# Designing a minibinder for a nitrite reductase 4Fe-S subunit

Our starting design is a 77-residue helical minibinder that rests its first and fourth helices against the probable electron transfer 4Fe-S subunit of nitrite reductase. Every structure here, and every judgement about binding, comes from computation rather than measurement.

Target sequence: MKLVKINEDNCVYCHLCEVACKTEHSVSKDIIKAVKKENVLSRCTAEFNYPYSASIMCRHCDDAPCIFACQNGSMHRDERGYVVVDQDTCVGCWMCVMVCPYGVIKQGENKDWGLSVKCDMCPDRSIPACVEACPNEALTFEEL

Starting binder: GEEELLNSIESLKKEILKENSSKEVKEIIKEIDELDVYDEDVEDEINNLADKIEDPETQEKLKSLAKIIKLFKILFV

This is the structural model for those sequences.
């Protein structure tokens, strides 16, 4: 199963990964509309901690604390084996946010944009949008 | 902020030169350095300069400079 590998030494802190993630998860699929007009959240975050930077996202853990904390099954593994949120059943209790050891689950505004918002490994793409957007191989898509 | 995106452009230029220090790439980077990021045509000018480089990896990294400038304009212009 392939995952996004974070190569910290290669990150140039350009935020292209965040914008690509927003665009992929937007209604319009248009970069300007996704950034300026839609309240879509990026599911990765470029973080800076001098002298390093990296894009941080869900690691799709084997023993996912977020699945264990979710009492109604909204947080689950899909057929690909990735941890995903059923937005139709999510009630926004934030237990998954509190238990994630990496702090990568975001609190969305409403069901239209998602309540529990995290990386879903881009089910409509062969290569995750963040990996494709990265200009210096700080994010790669490979067997870990 | 504005400054961190401008700094990321400089960082990517340095990474490109670390990986490919040919005279052609150095001259392309110098031409890019002389461009004004606020000019309407700057992304196209960078893409045209990048097309002169035959190495596909270097060419794509040079085109990524234009993508970062586009993001800067979306956010701050």
């Amino acid at each position: 199963m392939k995952l996004v590998k974070i190569n910290e030494d290669n990150c140039v802190y350009c935020h292209l990964c965040e914008v690509a993630c927003k665009t992929e998860h937007s209604v319009s699929k248009d970069i300007i509309k996704a950034v300026k007009k839609e309240n879509v959240l990026s599911r990765c975050t470029a973080e800076f901690n001098y002298p390093y930077s990296a894009s941080i996202m869900c690691r799709h853990c084997d023993d996912a604390p977020c699945i264990f904390a979710c009492q109604n099954g909204s947080m689950h593994r899909d057929e690909r084996g990735y941890v995903v949120v059923d937005q139709d059943t999510c009630v926004g209790c934030w237990m998954c946010v509190m238990v994630c050891p990496y702090g990568v689950i975001k609190q969305g505004e409403n069901k239209d944009w998602g309540l529990s918002v995290k990386c879903d490994m881009c089910p409509d793409r062969s290569i995750p949008a963040c990996v494709e957007a990265c200009p210096n191989e700080a994010l790669t898509f490979e067997e870990l | 902020g504005e400054e961190e995106l401008l700094n990321s452009i400089e960082s990517l230029k340095k990474e490109i030169l670390k990986e490919n220090s040919s005279k052609e790439v150095k001259e392309i980077i110098k031409e890019i350095d002389e461009l004004d990021v606020y000019d309407e045509d700057v992304e196209d000018e960078i893409n045209n300069l990048a097309d002169k480089i035959e190495d596909p990896e270097t060419q794509e990294k040079l085109k990524s400079l234009a993508k970062i400038i586009k993001l800067f304009k979306i956010l701050f212009v």

On binder helix 1, Leu5, Ser8 and Ser11 meet the target loop spanning Val12 to His15, while Leu12 and Glu15 reach a second loop at Pro135 and Asn136. On helix 4, Ile68 and Leu71 cover the target's Leu16, and Ile74 lies against its Ile31, Ile32, Val35 and Lys36.

Mutations are always in the binder. Each mutant is built on and compared with the baseline, the best design so far.

## Mutant 1

Problem: What do Leu12→Arg and Lys61→Thr do?

Solution: The mutant underperforms badly in silico and cannot be placed reliably. In the baseline, Leu12 covers the target's Pro135 and Asn136, and Lys61 hydrogen-bonds to that asparagine. Adding charge to one contact while shortening the other may loosen the hold on this loop.

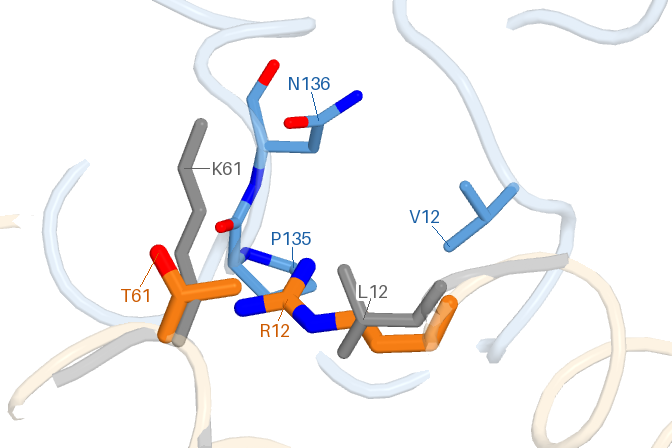
Leu12→Arg and Lys61→Thr overlaid on the earlier pose near target Val12, Pro135 and Asn136, with old side chains gray, new ones orange and target residues blue. Each close-up shows one of several predicted models, with close polar atoms joined by dashes; the description keeps to bonds found in a majority of the models.

## Mutant 2

Problem: How do Glu4→Met, Glu19→Ala, Lys67→Arg and Leu71→Phe fare?

Solution: This is a poorer predicted binder. Arg67 still meets the target's Leu16, and Ala19 makes no lasting contact. Met4 cannot keep the hydrogen bond to target His15, Phe71 trades that histidine for Ile31, and Leu5 leaves target Cys14. A weaker grip on this loop may be responsible.

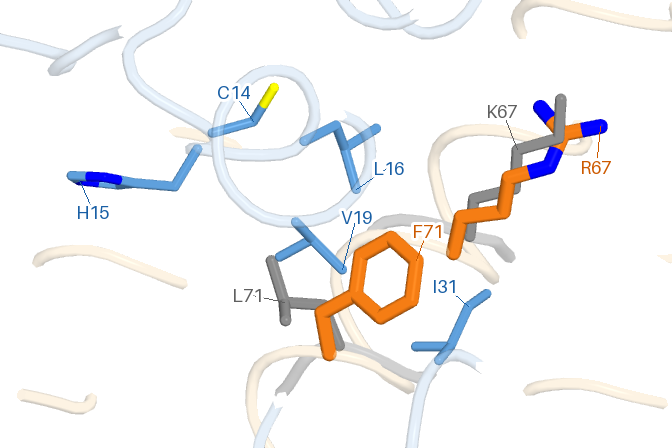
Leu71→Phe and Lys67→Arg beside target His15, Leu16, Val19 and Ile31.

## Mutant 3

Problem: What follows from Glu4→Arg with Lys70→Val?

Solution: The pair is predicted to be strongly deleterious, leaving the binding mode uncertain. Baseline Glu4 touches the target's Tyr13 and hydrogen-bonds to its His15, whereas Lys70 only grazes its Ile31. Reversing the charge at position 4 could matter, but so could a helix-disfavoring valine.

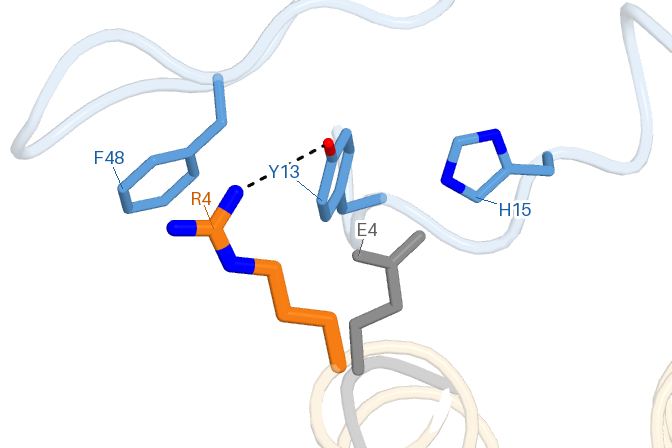
Glu4→Arg near target Tyr13, His15 and Phe48.

## Mutant 4

Problem: Where do Ser8→Met, Ser64→Tyr, Lys67→Met and Ile68→Phe lead?

Solution: To much weaker predicted binding, without a dependable pose. The original residues sit against the target's Cys14, Leu16 and Pro135. Three replacements are bulkier, so crowding is plausible.

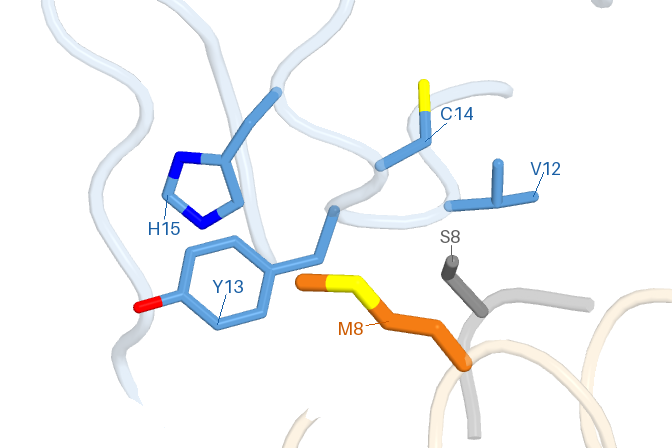
Ser8→Met beside the target loop from Val12 to His15.

## Mutant 5

Problem: What happens with Leu12→Trp, Glu15→Gly, Ser64→Glu and Lys70→Arg?

Solution: We get a far poorer predicted binder with no settled placement. The first three mutations alter contacts with the target's Pro135 and Asn136. Tryptophan adds bulk, glutamate brings charge beside the proline, and glycine tends to destabilize helices. Any could contribute.

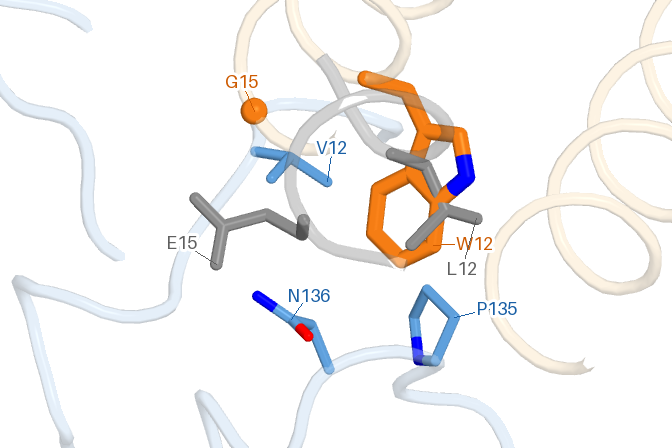
Leu12→Trp and Glu15→Gly near target Val12, Pro135 and Asn136.

## Mutant 6

Problem: How does the design respond to Leu5→Ile, Ser8→Leu and Leu49→Glu?

Solution: It underperforms heavily in silico, and its position becomes unclear. Leu5 and Ser8 both lie on the target's Cys14, where shape may be restrictive. Leu49, in helix 3, has no lasting target contact, so a charge there might disturb the binder's own fold.

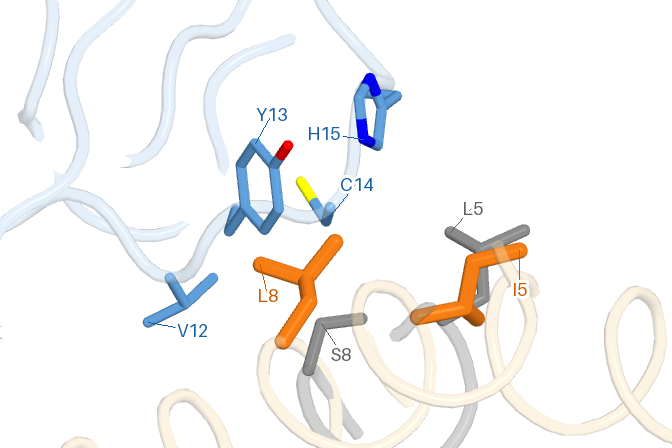
Ser8→Leu and Leu5→Ile overlaid on the earlier pose, beside target Val12 to His15.

## Mutant 7

Problem: What is the effect of Glu15→Leu, Ile68→Val, Ile74→Leu and Leu75→Gln?

Solution: Binding is predicted to be far weaker, and no convincing complex emerges. The original residues meet the target's Asn136, Cys14 and Leu16, and its patch around Val35. Trimming Ile68, reshaping Ile74 and making position 75 polar may together erode the nonpolar fit.

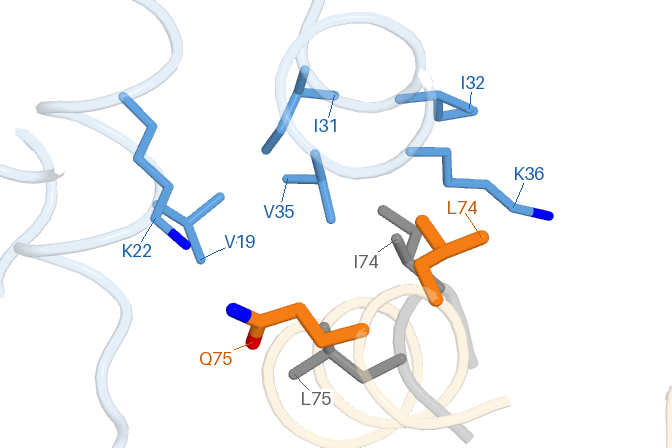
Ile74→Leu and Leu75→Gln near target Ile31, Ile32, Val35 and Lys36.

## Mutant 8

Problem: What do Ser11→Thr and Ile28→Val bring?

Solution: The mutant outperforms the baseline in silico and replaces it. Thr11 keeps the contact with the target's Val12, and its extra methyl group may suit that nonpolar neighbor. Position 28, in helix 2, stays out of the interface, though an indirect contribution is possible.

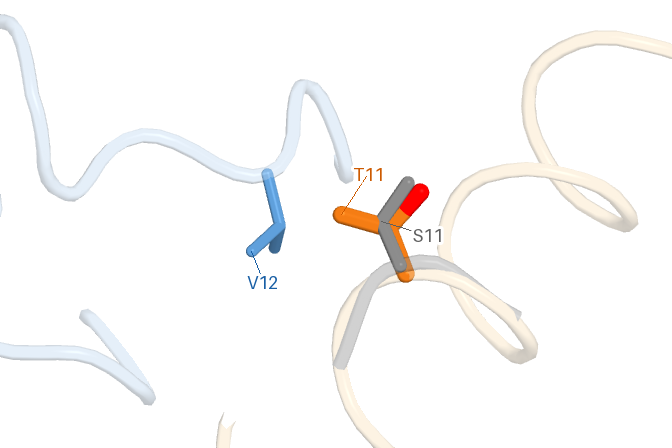
Ser11→Thr beside target Val12.

## Mutant 9

Problem: What comes of Ser8→Leu, Thr11→Pro, Leu12→Phe and Leu71→Arg?

Solution: The set is predicted to be highly deleterious, and the binder sits differently. Leu8 moves from the target's Cys14 to its His15 and Leu16. Pro11, a helix breaker, loses target Val12, which Phe12 now meets instead of Pro135. Arg71 leaves target His15 and Val19 and hydrogen-bonds to the backbone of Glu132 and Cys134. New hydrogen bonds need not mean a better interface.

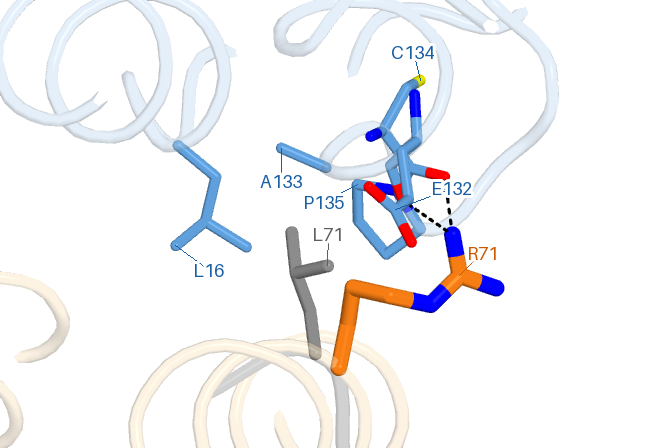
Leu71→Arg near target Leu16 and Glu132 to Pro135, with the old binder overlaid on the new pose.

## Mutant 10

Problem: How do Leu5→Ile, Ser8→Leu, Lys67→Leu and Ile68→Val perform?

Solution: They give a much poorer predicted binder, lacking a trustworthy pose. All four positions normally touch the target's Cys14 or Leu16. Every mutant that enlarges Ser8 has fared badly, hinting at limited room, although other mutations always accompany it.

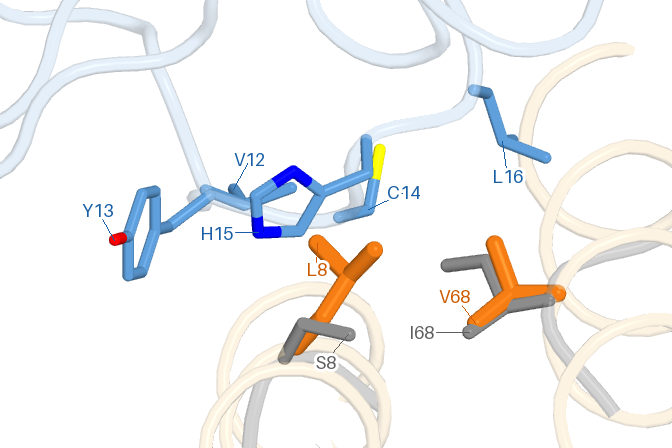
Ser8→Leu and Ile68→Val overlaid on the earlier pose, near target Val12 to Leu16.

## Mutant 11

Problem: What about Leu12→Val with Ser64→Tyr?

Solution: This mutant is predicted to bind much more weakly and finds no clear orientation. Both original residues touch the target's Pro135. Valine may fall short of it, while tyrosine may overfill the space that serine occupies.

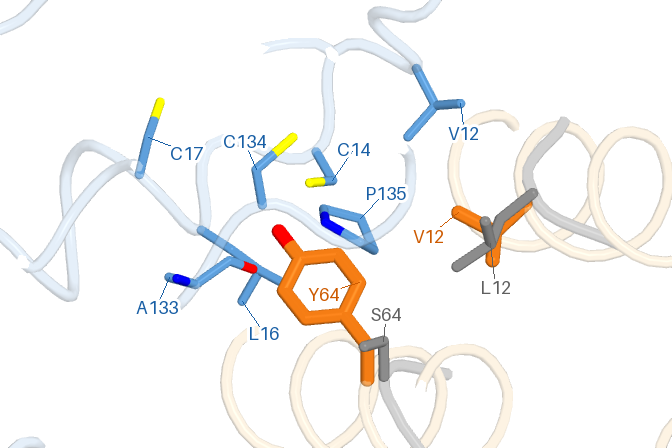
Ser64→Tyr and Leu12→Val overlaid on the earlier pose, near target Val12, Leu16 and Pro135.

## Mutant 12

Problem: What results from Leu5→Ile, Glu57→Lys, Lys67→Leu and Ile74→Lys?

Solution: The mutant underperforms by a wide margin in silico. Lys57 turns a like-charge encounter with the target's Glu137 into a salt bridge, but Ile5 loses target Cys14 and Leu67 only brushes Leu16. Lys74 keeps the backbone hydrogen bond to target Lys36 and the Ile32 contact, yet gives up Ile31 and Val35. The lost nonpolar packing probably outweighs the charge pair.

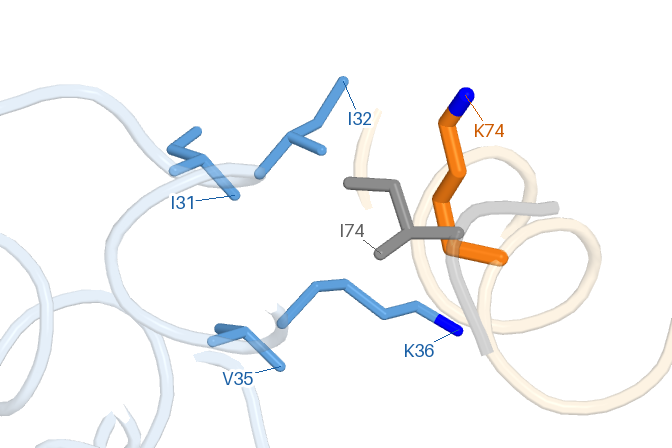
Ile74→Lys beside target Ile31, Ile32, Val35 and Lys36.

## Mutant 13

Problem: How do Leu12→Phe, Glu15→Asp and Ile68→Arg change the picture?

Solution: They are predicted to be severely deleterious, leaving the complex unresolved. Arginine puts a charge where Ile68 nestles against the target's Cys14 and Leu16, a likely mismatch. The other mutations reshape the contacts with its Pro135 and Asn136 and may share the blame.

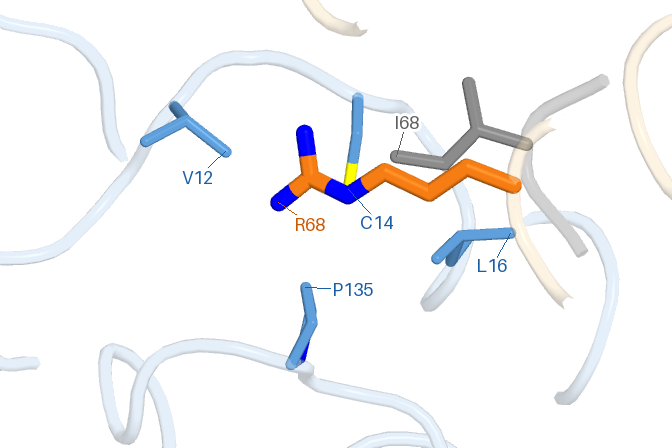
Ile68→Arg near target Val12, Cys14, Leu16 and Pro135.

## Mutant 14

Problem: What do Glu24→Lys, Val37→Ile, Lys70→His and Phe72→Leu do together?

Solution: They yield a better predicted binder, our new baseline. His70 merely grazes the target's Ile31, as lysine did, and the other three make no lasting target contact. Elsewhere, Ser8 gains hydrogen bonds to the backbone of target Val12 and Tyr13, and Lys61 forms a salt bridge with target Glu137. The helices may settle differently, but the contacts do not reveal which mutation is responsible.

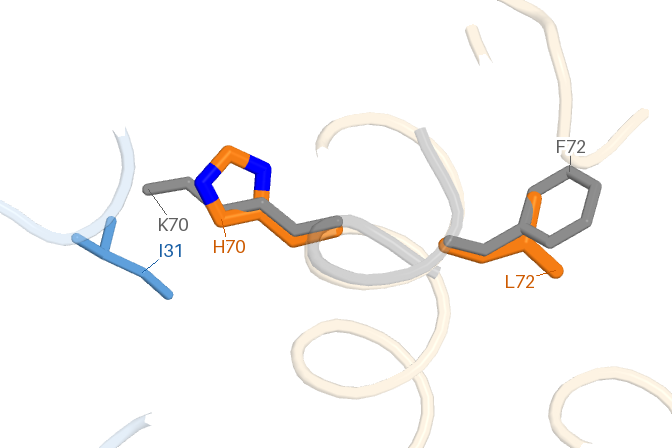
Lys70→His and Phe72→Leu with target Ile31.

## Mutant 15

Problem: What is the verdict on Glu15→Ile with Leu71→Val?

Solution: The pair is predicted to be roughly neutral and is not kept. Ile15 still meets the target's Asn136, while Val71 retains its Leu16 and Val19 but loses His15. Lys61 replaces Leu12 against target Asn136 and gives up its salt bridge to Glu137, whose like-charge encounter with binder Glu19 also disappears. Gains and losses may cancel.

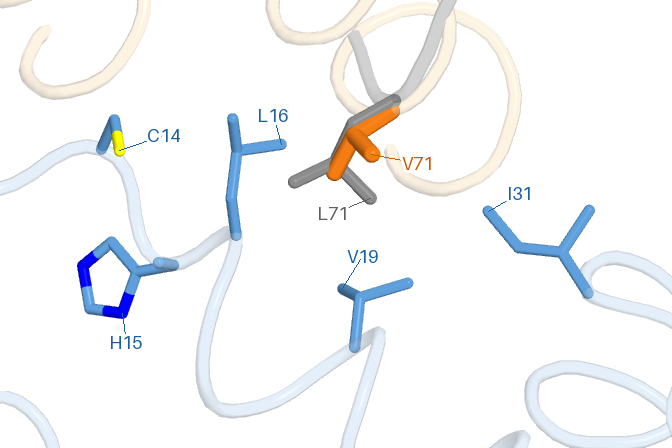
Leu71→Val beside target His15, Leu16 and Val19.

## Mutant 16

Problem: Where do Glu4→Ser, Lys14→Glu and Glu19→Lys take us?

Solution: The mutant is predicted to bind more tightly and becomes the baseline. Lys19 replaces a like-charge neighbor of the target's Glu137 with a salt bridge, and Glu15 gains a hydrogen bond to target Asn136. Ser4 retains only slight contact with target Tyr13, and Glu14 stays clear of the interface. The charge reversal at position 19 is a likely contributor, though it is not tested alone.

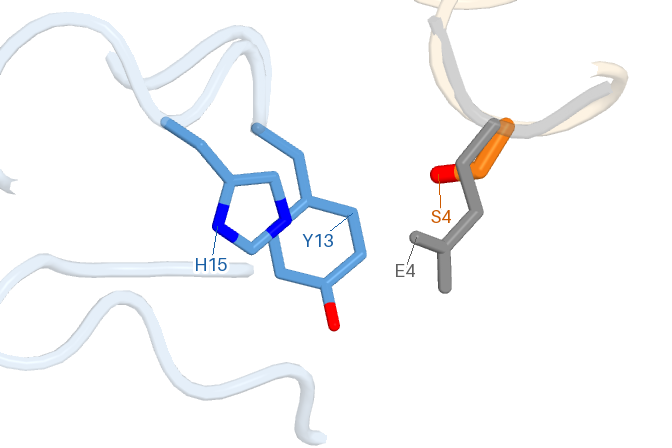
Glu4→Ser near target Tyr13 and His15.

## Mutant 17

Problem: How do Leu12→Ile, Lys67→Tyr and Ile74→Val turn out?

Solution: The mutant falls far below the baseline in silico, with no reliable docking. The original residues meet the target's Pro135, Leu16 and the patch around Ile32, respectively. Positions 12 and 74 remain aliphatic, so either exact shape matters there or the tyrosine fits poorly.

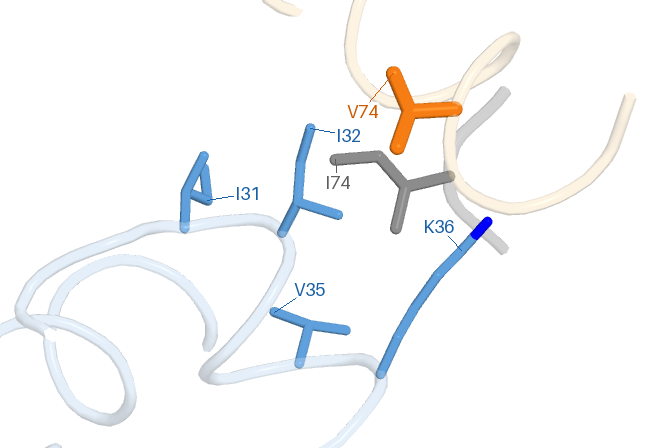
Ile74→Val beside target Ile31, Ile32, Val35 and Lys36.

## Mutant 18

Problem: What should we expect from Glu57→Gln and Leu71→Lys?

Solution: Predicted binding is far weaker, and the pose is in doubt. Glutamine removes a negative charge near the target's Glu137, which seems harmless. Suspicion falls on lysine, which brings charge to Leu71's largely nonpolar site on target His15, Leu16 and Val19.

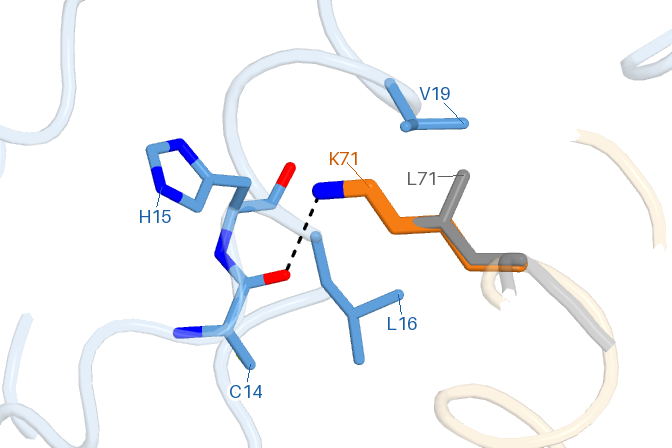
Leu71→Lys near target Cys14, His15, Leu16 and Val19.

## Mutant 19

Problem: What do Lys19→Arg, Ser64→Thr, Ile74→Leu and Leu75→Phe produce?

Solution: A far poorer predicted binder. Arg19 preserves the salt bridge to the target's Glu137, Thr64 stays on its Pro135, and Phe75 leans more fully on its Val35. However, Leu74 holds only target Lys36, losing Ile31, Ile32 and Val35, and Leu71 slips off target Leu16. That lost packing probably explains much of the decline.

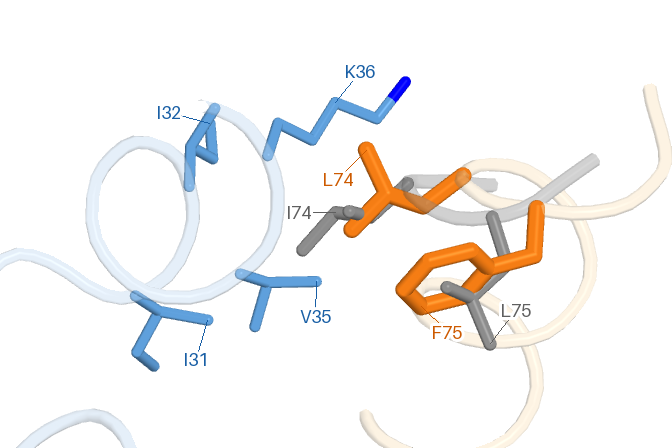
Ile74→Leu and Leu75→Phe beside target Ile31, Ile32, Val35 and Lys36.

## The resulting design

The best design is mutant 16, which also carries the mutations of mutants 8 and 14. It far outperforms the starting design in silico, and its interface is predicted with confidence.

Final binder: GEESLLNSIETLKEEILKKNSSKKVKEVIKEIDELDIYDEDVEDEINNLADKIEDPETQEKLKSLAKIIHLLKILFV

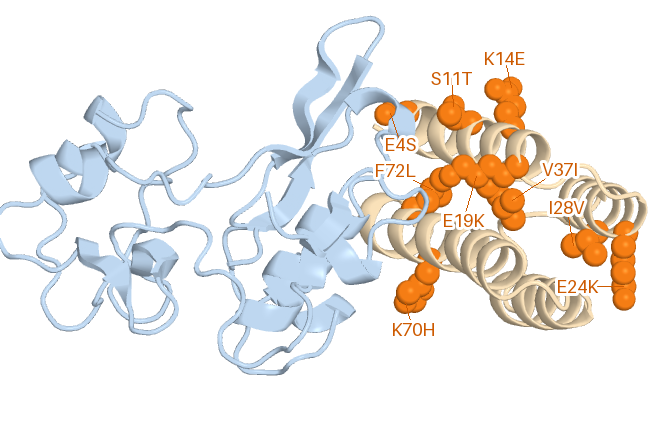
The final complex, with the target pale blue, the binder pale orange and side chains that differ from the start as orange spheres.

## What this target wants

Mutations always come in groups here, so preferences at single positions are inferences.

On helix 4, the predictions favor aliphatic side chains: Ile68 against the target's Cys14 and Leu16, Leu71 against its Leu16 and Val19, and Ile74 on its Ile31, Ile32 and Val35. Valine appears tolerable at 71, whereas every mutant that changes 68 or 74 fares badly. A small Ser64 suits target Pro135, and Lys67 lies along target Leu16.

On helix 1, they favor Leu5 on target Cys14, a small hydrogen-bonding Ser8 beside the backbone of target Val12 and Tyr13, Thr11 on that valine, and Leu12 on target Pro135. Toward the polar edge, binder Glu15 hydrogen-bonds to target Asn136, while Lys19 and Lys61 supply positive charge for target Glu137.

The predictions argue against bulk at 8 and 64, charge at 68, 71 and 74, and proline or glycine within helix 1. They also discourage replacing Leu12 or Ile74, even with an isomer, or giving up nonpolar packing to gain a salt bridge.